# Reading a minibinder's interface with glutamate racemase

The surface this binder covers on glutamate racemase from Bacillota consists of an exposed β-strand and the helices and loops around it. The 66-residue minibinder lays its fourth strand alongside that strand and rests its first helix nearby. All structures and binding effects described here are computed predictions, not measurements.

Target sequence: MTFNLKNYNPPTIGVIAGTPVDTQMGVDFILKNGFRAIGVPTASSPEEQNRLQFLNSDSLTQKVLGIINDFEEKNIFRTMIYCNSLSAAIDVRYIKDACQNSKIVTPLDVYQRLASKYNKIAIWAANGQCLSSIERIFYEVNPSIDIIGISMLPVIKAIESGNDPRSIILEFNLVSLAAKEFASDGLILACTHLPYLQAELLKEVKIPIIDPAVEMLKILV

Starting binder: MSEFDYVGEAIRNGKVVFRKESNDLDEIFRFIKRVREEHNVNLFIIYINKDGEQYPLYVYFKRRPR

A model of the two together, with the target as the first chain:
């Protein structure tokens, strides 16, 4: 975090995510960190989001590009593509090339920056498609890295149900999963829901726990 | 189906090739580590049995050959 101070008029950050719920989570994160935010979801429901992920990536890419162009018309030149799954489903390079007046960040940019820092990393995600995309980035930058990928849909559902973070951690023994038998150097929370657990995990997990949203904000400001 | 709280399954070519049941999830983690190292299996499912329901976590190890 490099923002400063009572007399600073903080910039507005555009937030793009897959659903209204995910989008609001991104907006709330930015507001809590002292910036302004406007969020636009790509889909109105999880069902539409799933359908868009299986459509031609060009169509979804053009939808995201349109949203960023609308932000630029509102003088918003900083955009966070908040979801791992959305970022994996679009052509980020094409978007960045098309929108050179805007600073655009995704979780994938975070992974690219982190890849050389670790020998063995754990990635907790919602599904295998997201894991595969993240793994590719790590291997392209650091071919020697060892990765343990965990698909955690039951944990995500428990978070969505509003279950207490401590109870979720105990039910799934997430402290042991993060810290004991697999000896990872760092843990990536590769789903926007997982930071809900971070404060409780940090009480017992001693390796670095990375929330890509925190890292993305550092890049944007 | 299982009377144990946890089941670990090692998957090769779409089939379960090793299986461990336990009421201690750490035993399942150690089983996964051992089978990965000794038998070069990279895909595992951890089933958590609770309230008559079974919840899968998928564990995947990926590294490039050295």
């Amino acid at each position: 975090m490099t923002f400063n101070l009572k007399n600073y008029n903080p910039p507005t950050i555009g937030v793009i995510a897959g659903t209204p719920v995910d989008t609001q989570m991104g907006v709330d994160f930015i507001l809590k960190n002292g910036f302004r935010a406007i969020g636009v979801p790509t889909a109105s429901s999880p069902e539409e989001q799933n359908r868009l992920q299986f459509l031609n990536s060009d169509s979804l890419t053009q939808k995201v590009l349109g949203i960023i162009n609308d932000f630029e018309e509102k003088n918003i030149f900083r955009t966070m593509i908040y979801c791992n799954s959305l970022s994996a489903a679009i052509d980020v390079r094409y978007i960045k090339d098309a929108c050179q007046n805007s600073k655009i960040v995704t979780p994938l940019d975070v992974y690219q920056r982190l890849a050389s820092k670790y020998n063995k990393i754990a990635i907790w995600a919602a599904n295998g498609q997201c894991l595969s995309s993240i793994e590719r980035i790590f291997y392209e930058v650091n071919p020697s890295i060892d990765i343990i990928g965990i698909s955690m849909l039951p944990v995500i559902k428990a978070i969505e149900s509003g279950n207490d973070p401590r109870s979720i951690i105990l039910e799934f023994n997430l402290v042991s999963l993060a810290a004991k038998e697999f000896a990872s150097d760092g843990l990536i929370l590769a789903c926007t829901h997982l930071p809900y657990l971070q404060a409780e995990l940090l009480k017992e997990v001693k390796i670095p726990i990375i929330d890509p949203a925190v890292e993305m904000l550092k890049i944007l400001v | 189906m299982s009377e144990f709280d946890y089941v670990g399954e090692a998957i090769r070519n779409g089939k379960v090739v090793f299986r461990k049941e336990s009421n201690d999830l750490d035993e399942i983690f150690r089983f996964i580590k051992r089978v990965r190292e000794e038998h070069n299996v990279n895909l595992f499912i951890i089933y958590i049995n609770k309230d008559g329901e079974q919840y899968p976590l998928y564990v995947y190890f990926k590294r490039r050959p050295r």

Each variant is made from the current lead, the best design so far, and compared with it. Mutations are always in the binder.

## The first helix and the loop after the fourth strand

Is Arg30→Lys a gain, a loss or a wash? A wash, by prediction. On the binder's first helix, Arg30 only grazes the target's Glu181, while lysine rests against it. Both side chains are long, flexible and positive, so the target probably sees much the same chemistry. The starting design remains the current lead.

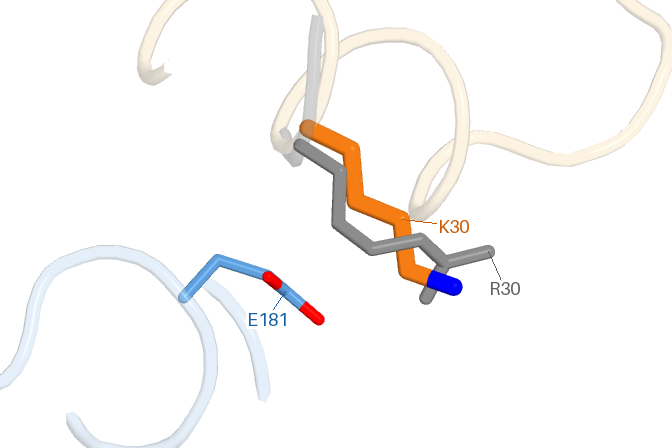
Arg30→Lys beside the target's Glu181, with the old side chain gray, the new one orange and the target blue. Throughout, dashed lines are the polar contacts of just the one model drawn; the discussion ignores those that don't recur across predictions.

What happens to affinity when Leu25→Phe is introduced? Predicted affinity rises sharply. Leu25, also on the first helix, touches the target's Asn173. Phenylalanine keeps that contact and reaches the target's Ser176 and Leu177 as well. The broad ring probably covers surface that leucine leaves open, outweighing a lost contact between the binder's Val59 and the target's Ile148. This variant becomes the current lead.

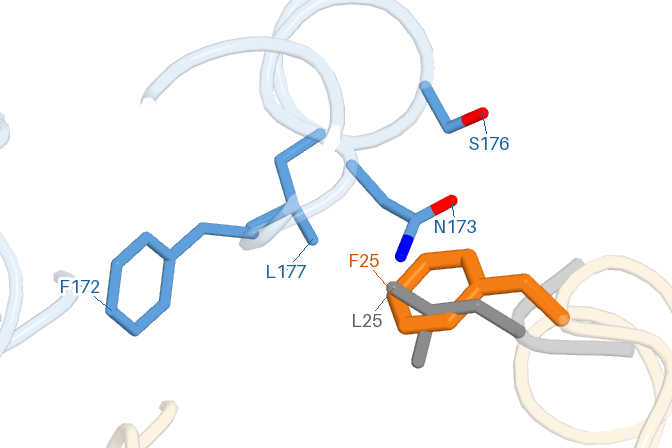
Leu25→Phe with the target's Phe172, Asn173, Ser176 and Leu177.

Could Lys62→Arg weaken the interaction? That is unlikely, as modelled binding stays similar. In the loop after the fourth strand, Lys62 lies against the target's Tyr139 and pairs its backbone with the target's Ile147. Arginine keeps both interactions, and its additions include a salt bridge to the target's Glu135 and a backbone hydrogen bond to Tyr139. These bring no clear benefit, perhaps because water competes for the same groups. Lysine stays.

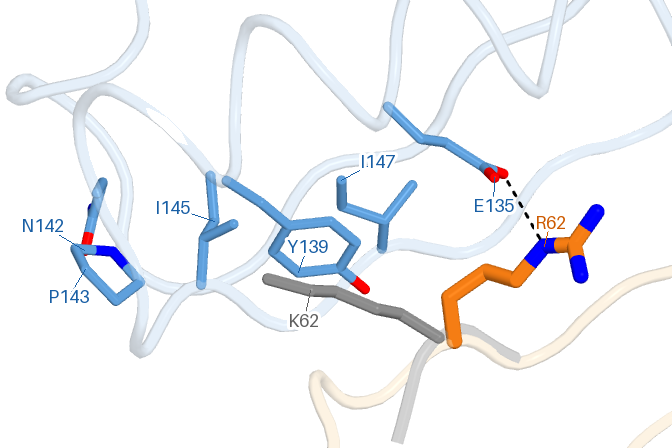
Lys62→Arg among target residues including Glu135, Tyr139 and Ile147.

## The sheet and its neighbours

How would you summarise the binding consequence of Tyr6→Glu with Tyr60→Leu? Predicted binding is greatly reduced. In the current lead, Tyr6 on the first strand touches and hydrogen-bonds to the target's Asn173. Tyr60 on the fourth strand meets the target's Leu131 and makes a backbone hydrogen bond with its Gly149. The variant cannot be placed reliably on the target, so its contacts are unknown. Removing two aromatic rings may cost useful packing, but neither mutation can be blamed separately. Both are dropped.

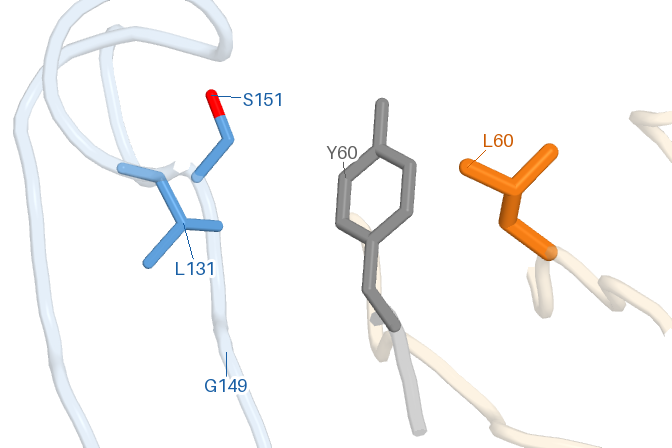
Tyr60→Leu, with the variant laid onto the earlier design's pose, near the target's Leu131, Gly149 and Ser151.

A quick check on Phe25→Tyr with Phe61→Ile: gain, loss or wash? A large predicted loss. Tyrosine at binder position 25 keeps the target's Asn173 but loses its Ser176 and Leu177, and the binder's Tyr6 lets go of Asn173. On the fourth strand, Ile61 retains phenylalanine's contact with the target's Ile148 and adds its Phe182. The lost contacts suggest that the added hydroxyl fits poorly, although the paired mutations leave the cause unsettled. Neither is kept.

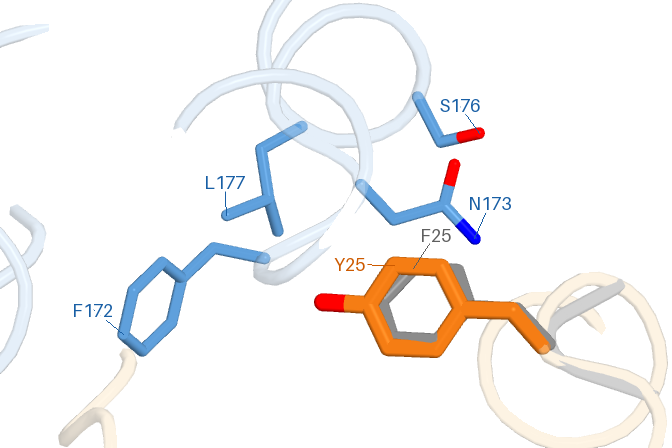
Phe25→Tyr with the target's Phe172, Asn173, Ser176 and Leu177.

How does affinity respond to Ile48→Lys? Computed affinity holds steady. Ile48, on the third strand, sits against the target's Phe172. Lysine preserves this contact and extends to the target's Glu171, while the binder's Lys50 stops packing there. Lysine's hydrocarbon stem can plausibly stand in for isoleucine, with one lysine simply replacing another at the glutamate. The current lead is unchanged.

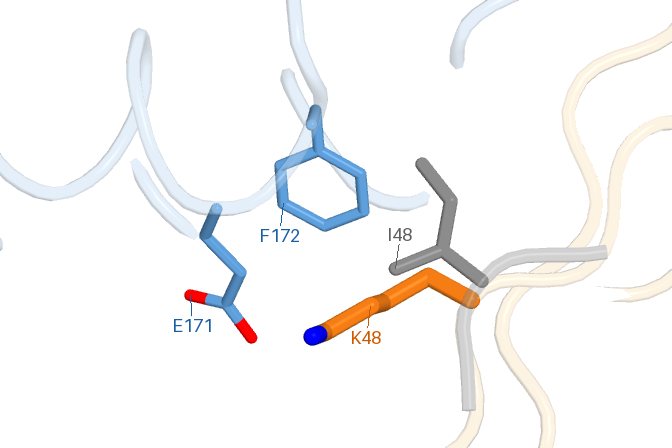
Ile48→Lys beside the target's Glu171 and Phe172.

Could Tyr60→Lys weaken the interaction? Probably not, since it is predicted to strengthen it. This fourth-strand position gives up contact with the target's Leu131 and instead forms a salt bridge with its Glu135. The backbone hydrogen bond to the target's Gly149 survives. A positive side chain anchored on a paired strand seems well placed to meet the acidic residue on the neighbouring target helix. Lys60 joins Phe25 in the current lead.

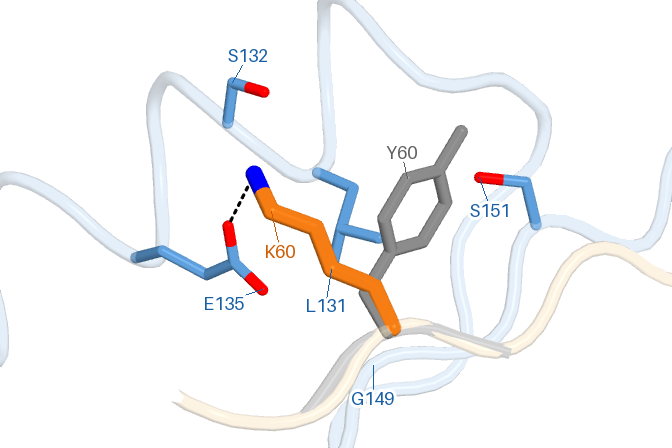
Tyr60→Lys with the target's Leu131, Ser132, Glu135, Gly149 and Ser151.

## In and around the fourth strand

What is the binding consequence of Arg63→Pro, in brief? Binding is essentially unaltered in the prediction. In the current lead this loop arginine has no lasting contact with the target, and proline makes none either. Proline removes a charge and restricts the backbone, but the interface appears indifferent to both changes here. The variant is not adopted.

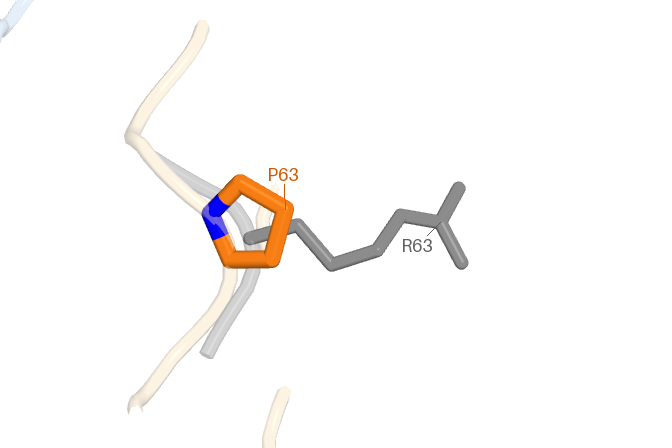
Arg63→Pro, with no target residue close enough to be drawn.

Does Tyr55→Ile come out as a gain, a loss or a wash? A predicted loss. Tyr55, on the fourth strand, spans the target's Pro154 and Phe172, whereas isoleucine reaches only Pro154. Nearby, the binder's Leu57 shifts from the target's Met152 to Pro154. Aromatic rings sit well against both proline and phenylalanine, and a shorter, branched side chain probably cannot bridge them. Tyrosine is retained.

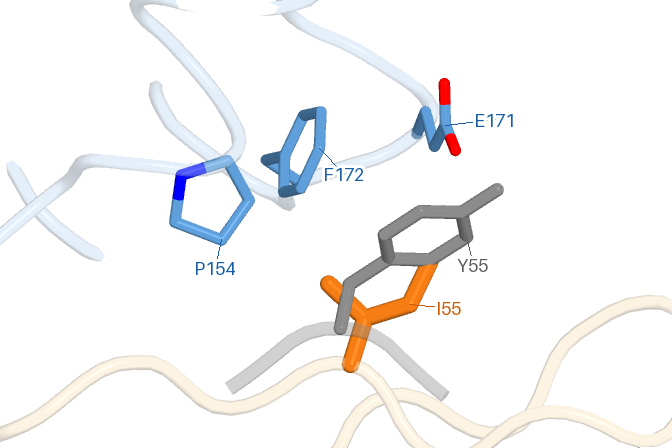
Tyr55→Ile near the target's Pro154, Glu171 and Phe172.

What happens to affinity with Tyr55→Thr? It is expected to fall. Small, polar threonine also holds the target's Pro154 and loses its Phe172. As with isoleucine, contacts shift elsewhere, and a new salt bridge from the binder's Arg36 to the target's Asp146 does not rescue the variant. Since a hydrophobic and a polar replacement both fall short, the ring's reach probably matters more than polarity. Tyr55 stays.

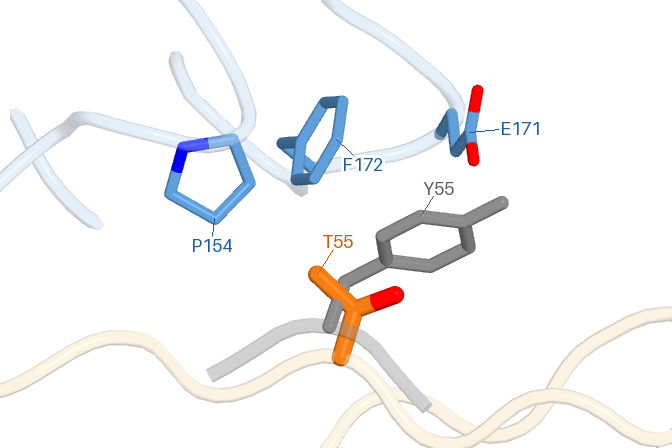
Tyr55→Thr near the target's Pro154, Glu171 and Phe172.

Might Lys50→Glu weaken the interaction? Unlikely, for predicted binding stays about the same. Lys50 on the third strand touches the target's Glu171, and glutamate keeps that contact while bringing two negative charges together. Repulsion would be the natural expectation, so the contacts do not explain this result. The current lead keeps its lysine.

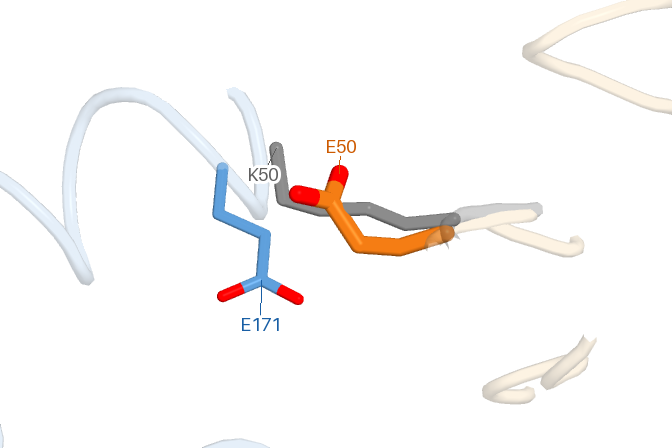
Lys50→Glu beside the target's Glu171.

How would you sum up the effect of Val59→Gln? Modelled binding is severely reduced. Val59 rests on the target's Ile150, between binder residues 58 and 60, whose backbones hydrogen-bond to the target strand. No trustworthy arrangement of the complex emerges with glutamine. Valine is compact, nonpolar and well suited to strands, so a longer side chain whose amide needs polar partners plausibly disturbs both packing and pairing. The mutation is discarded.

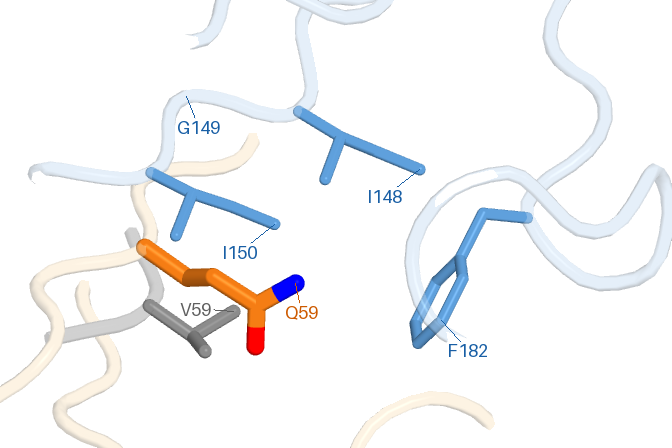
Val59→Gln with the target's Ile148, Gly149, Ile150 and Phe182.

## The helix face, the loops and the paired strand

Is Phe29→Leu together with Arg63→Pro a gain, a loss or a wash? A predicted gain. On the first helix, Phe29 touches the target's Glu181 and Phe182, while leucine touches its Ser176 and Phe182. The binder's Asp26 gains a hydrogen bond to Ser176 and its Arg30 settles against Glu181, although its Lys33 now approaches the target's similarly charged Lys120.

Pro63 still has no lasting target contact and made no clear difference alone in this same lead, so Leu29 is the likely source of the gain. The smaller side chain may let the helix seat more comfortably. Both mutations enter the current lead.

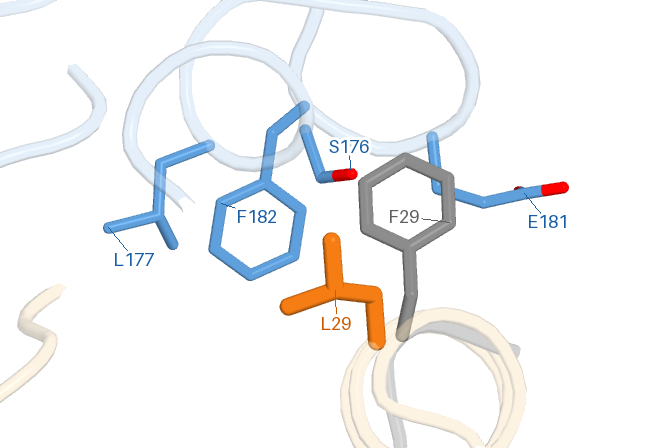
Phe29→Leu with the target's Ser176, Leu177, Glu181 and Phe182.

Where does affinity go when Lys33→Leu and Lys62→Arg are introduced together? It holds steady in the prediction. On the first helix, Leu33 keeps lysine's packing against the target's Glu181 and Phe182. It removes the positive charge near the target's Lys120 but sacrifices a hydrogen bond to the backbone of Glu181. In the loop, Arg62 stays against the target's Tyr139 but loses backbone pairing with its Ile147. Elsewhere, the binder's Arg30 and Arg36 gain salt bridges, while its Val59 leaves the target's Ile150. These changes may cancel, and neither mutation is carried forward.

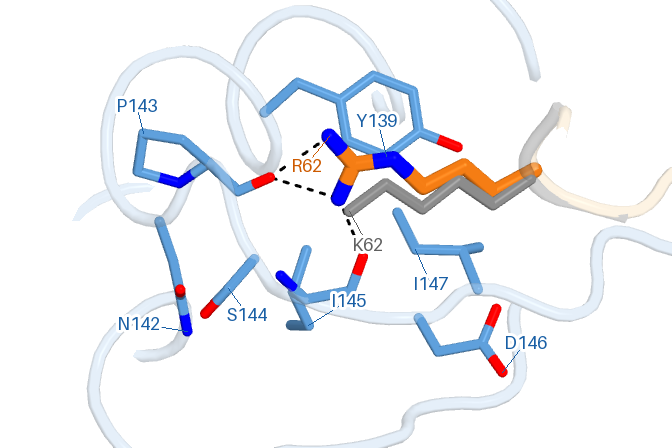
Lys62→Arg among target residues including Tyr139, Pro143, Ile145 and Ile147.

Could Asn23→Asp weaken the interaction? Probably not, as binding is expected to stay similar. In the loop before the first helix, neither residue makes a persistent contact with the target. Aspartate is close to asparagine in shape, and its charge apparently has little to act on across the interface. Asparagine remains.

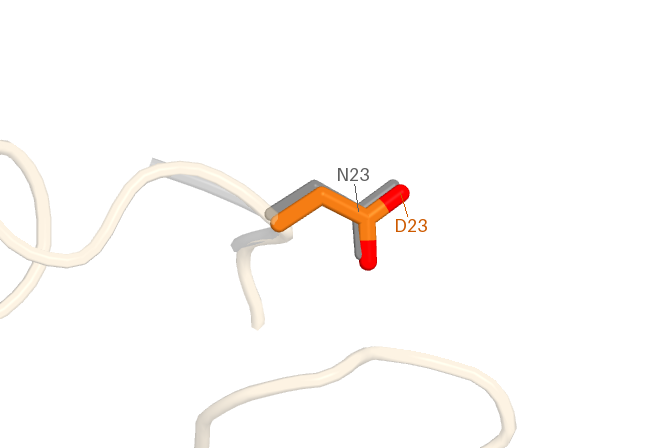
Asn23→Asp, with no target residue near enough to be shown.

What, in short, does Leu57→Pro do to binding? Predicted binding is greatly reduced. Leu57 on the fourth strand lies against the target's Met152. With proline, the binder is modelled in a different pose, where this residue touches the target's Phe54 and forms a backbone hydrogen bond with its Gln129. Proline lacks a backbone NH and fits poorly within strands, so these contacts probably reflect disruption of the original pairing. Leucine stays.

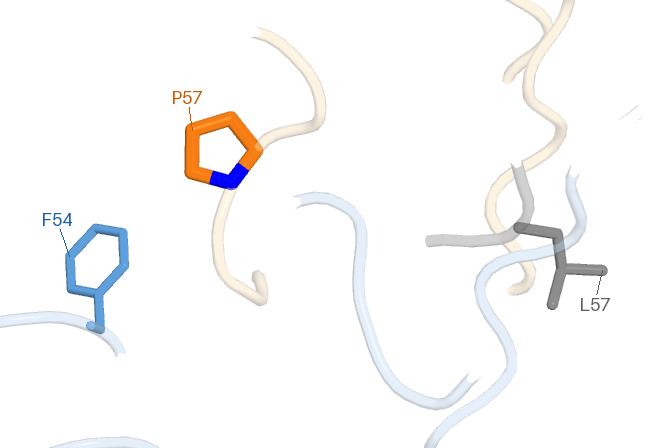
Leu57→Pro, with the old binder laid onto the new pose, beside the target's Phe54.

## The whole interface

The best design carries Leu25→Phe, Phe29→Leu, Tyr60→Lys and Arg63→Pro. It is predicted to bind far better than the starting design, and its interface is modelled with confidence.

Final binder: MSEFDYVGEAIRNGKVVFRKESNDFDEILRFIKRVREEHNVNLFIIYINKDGEQYPLYVKFKPRPR

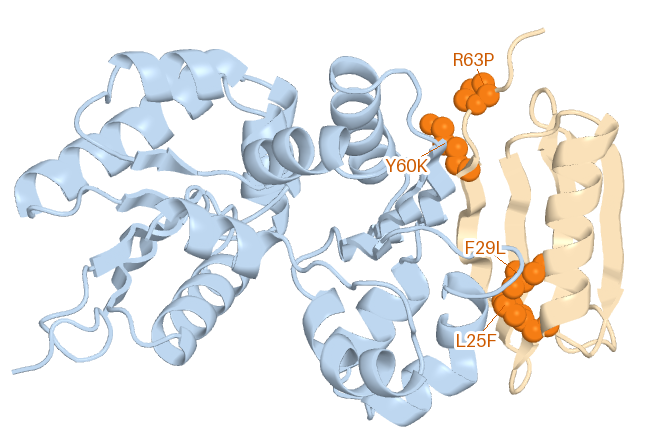
The final complex, with the target pale blue, the binder pale orange and the side chains that differ from the start as orange spheres.

The predictions favor an intact fourth strand, with the backbones of binder residues 58, 60 and the adjoining 62 paired to the target's Ser151, Gly149 and Ile147. Along that strand they favor an aromatic ring at 55 spanning the target's Pro154 and Phe172, a compact hydrophobic residue at 59 against its Ile150 and Phe182, and lysine at 60 reaching its Glu135 and Ser132. On the first helix, they favor phenylalanine at 25 across the target's Asn173, Ser176 and Leu177, and leucine over phenylalanine at 29.

Binder positions 23, 30, 48, 50, 62 and 63 tolerate the substitutions tried, and an added salt bridge does not always improve predicted binding. The changes to avoid are proline at 57, glutamine at 59 and short, branched side chains at 55. Tyr6→Glu with Tyr60→Leu, and Phe25→Tyr with Phe61→Ile, are also disfavored, though the evidence covers them only as pairs.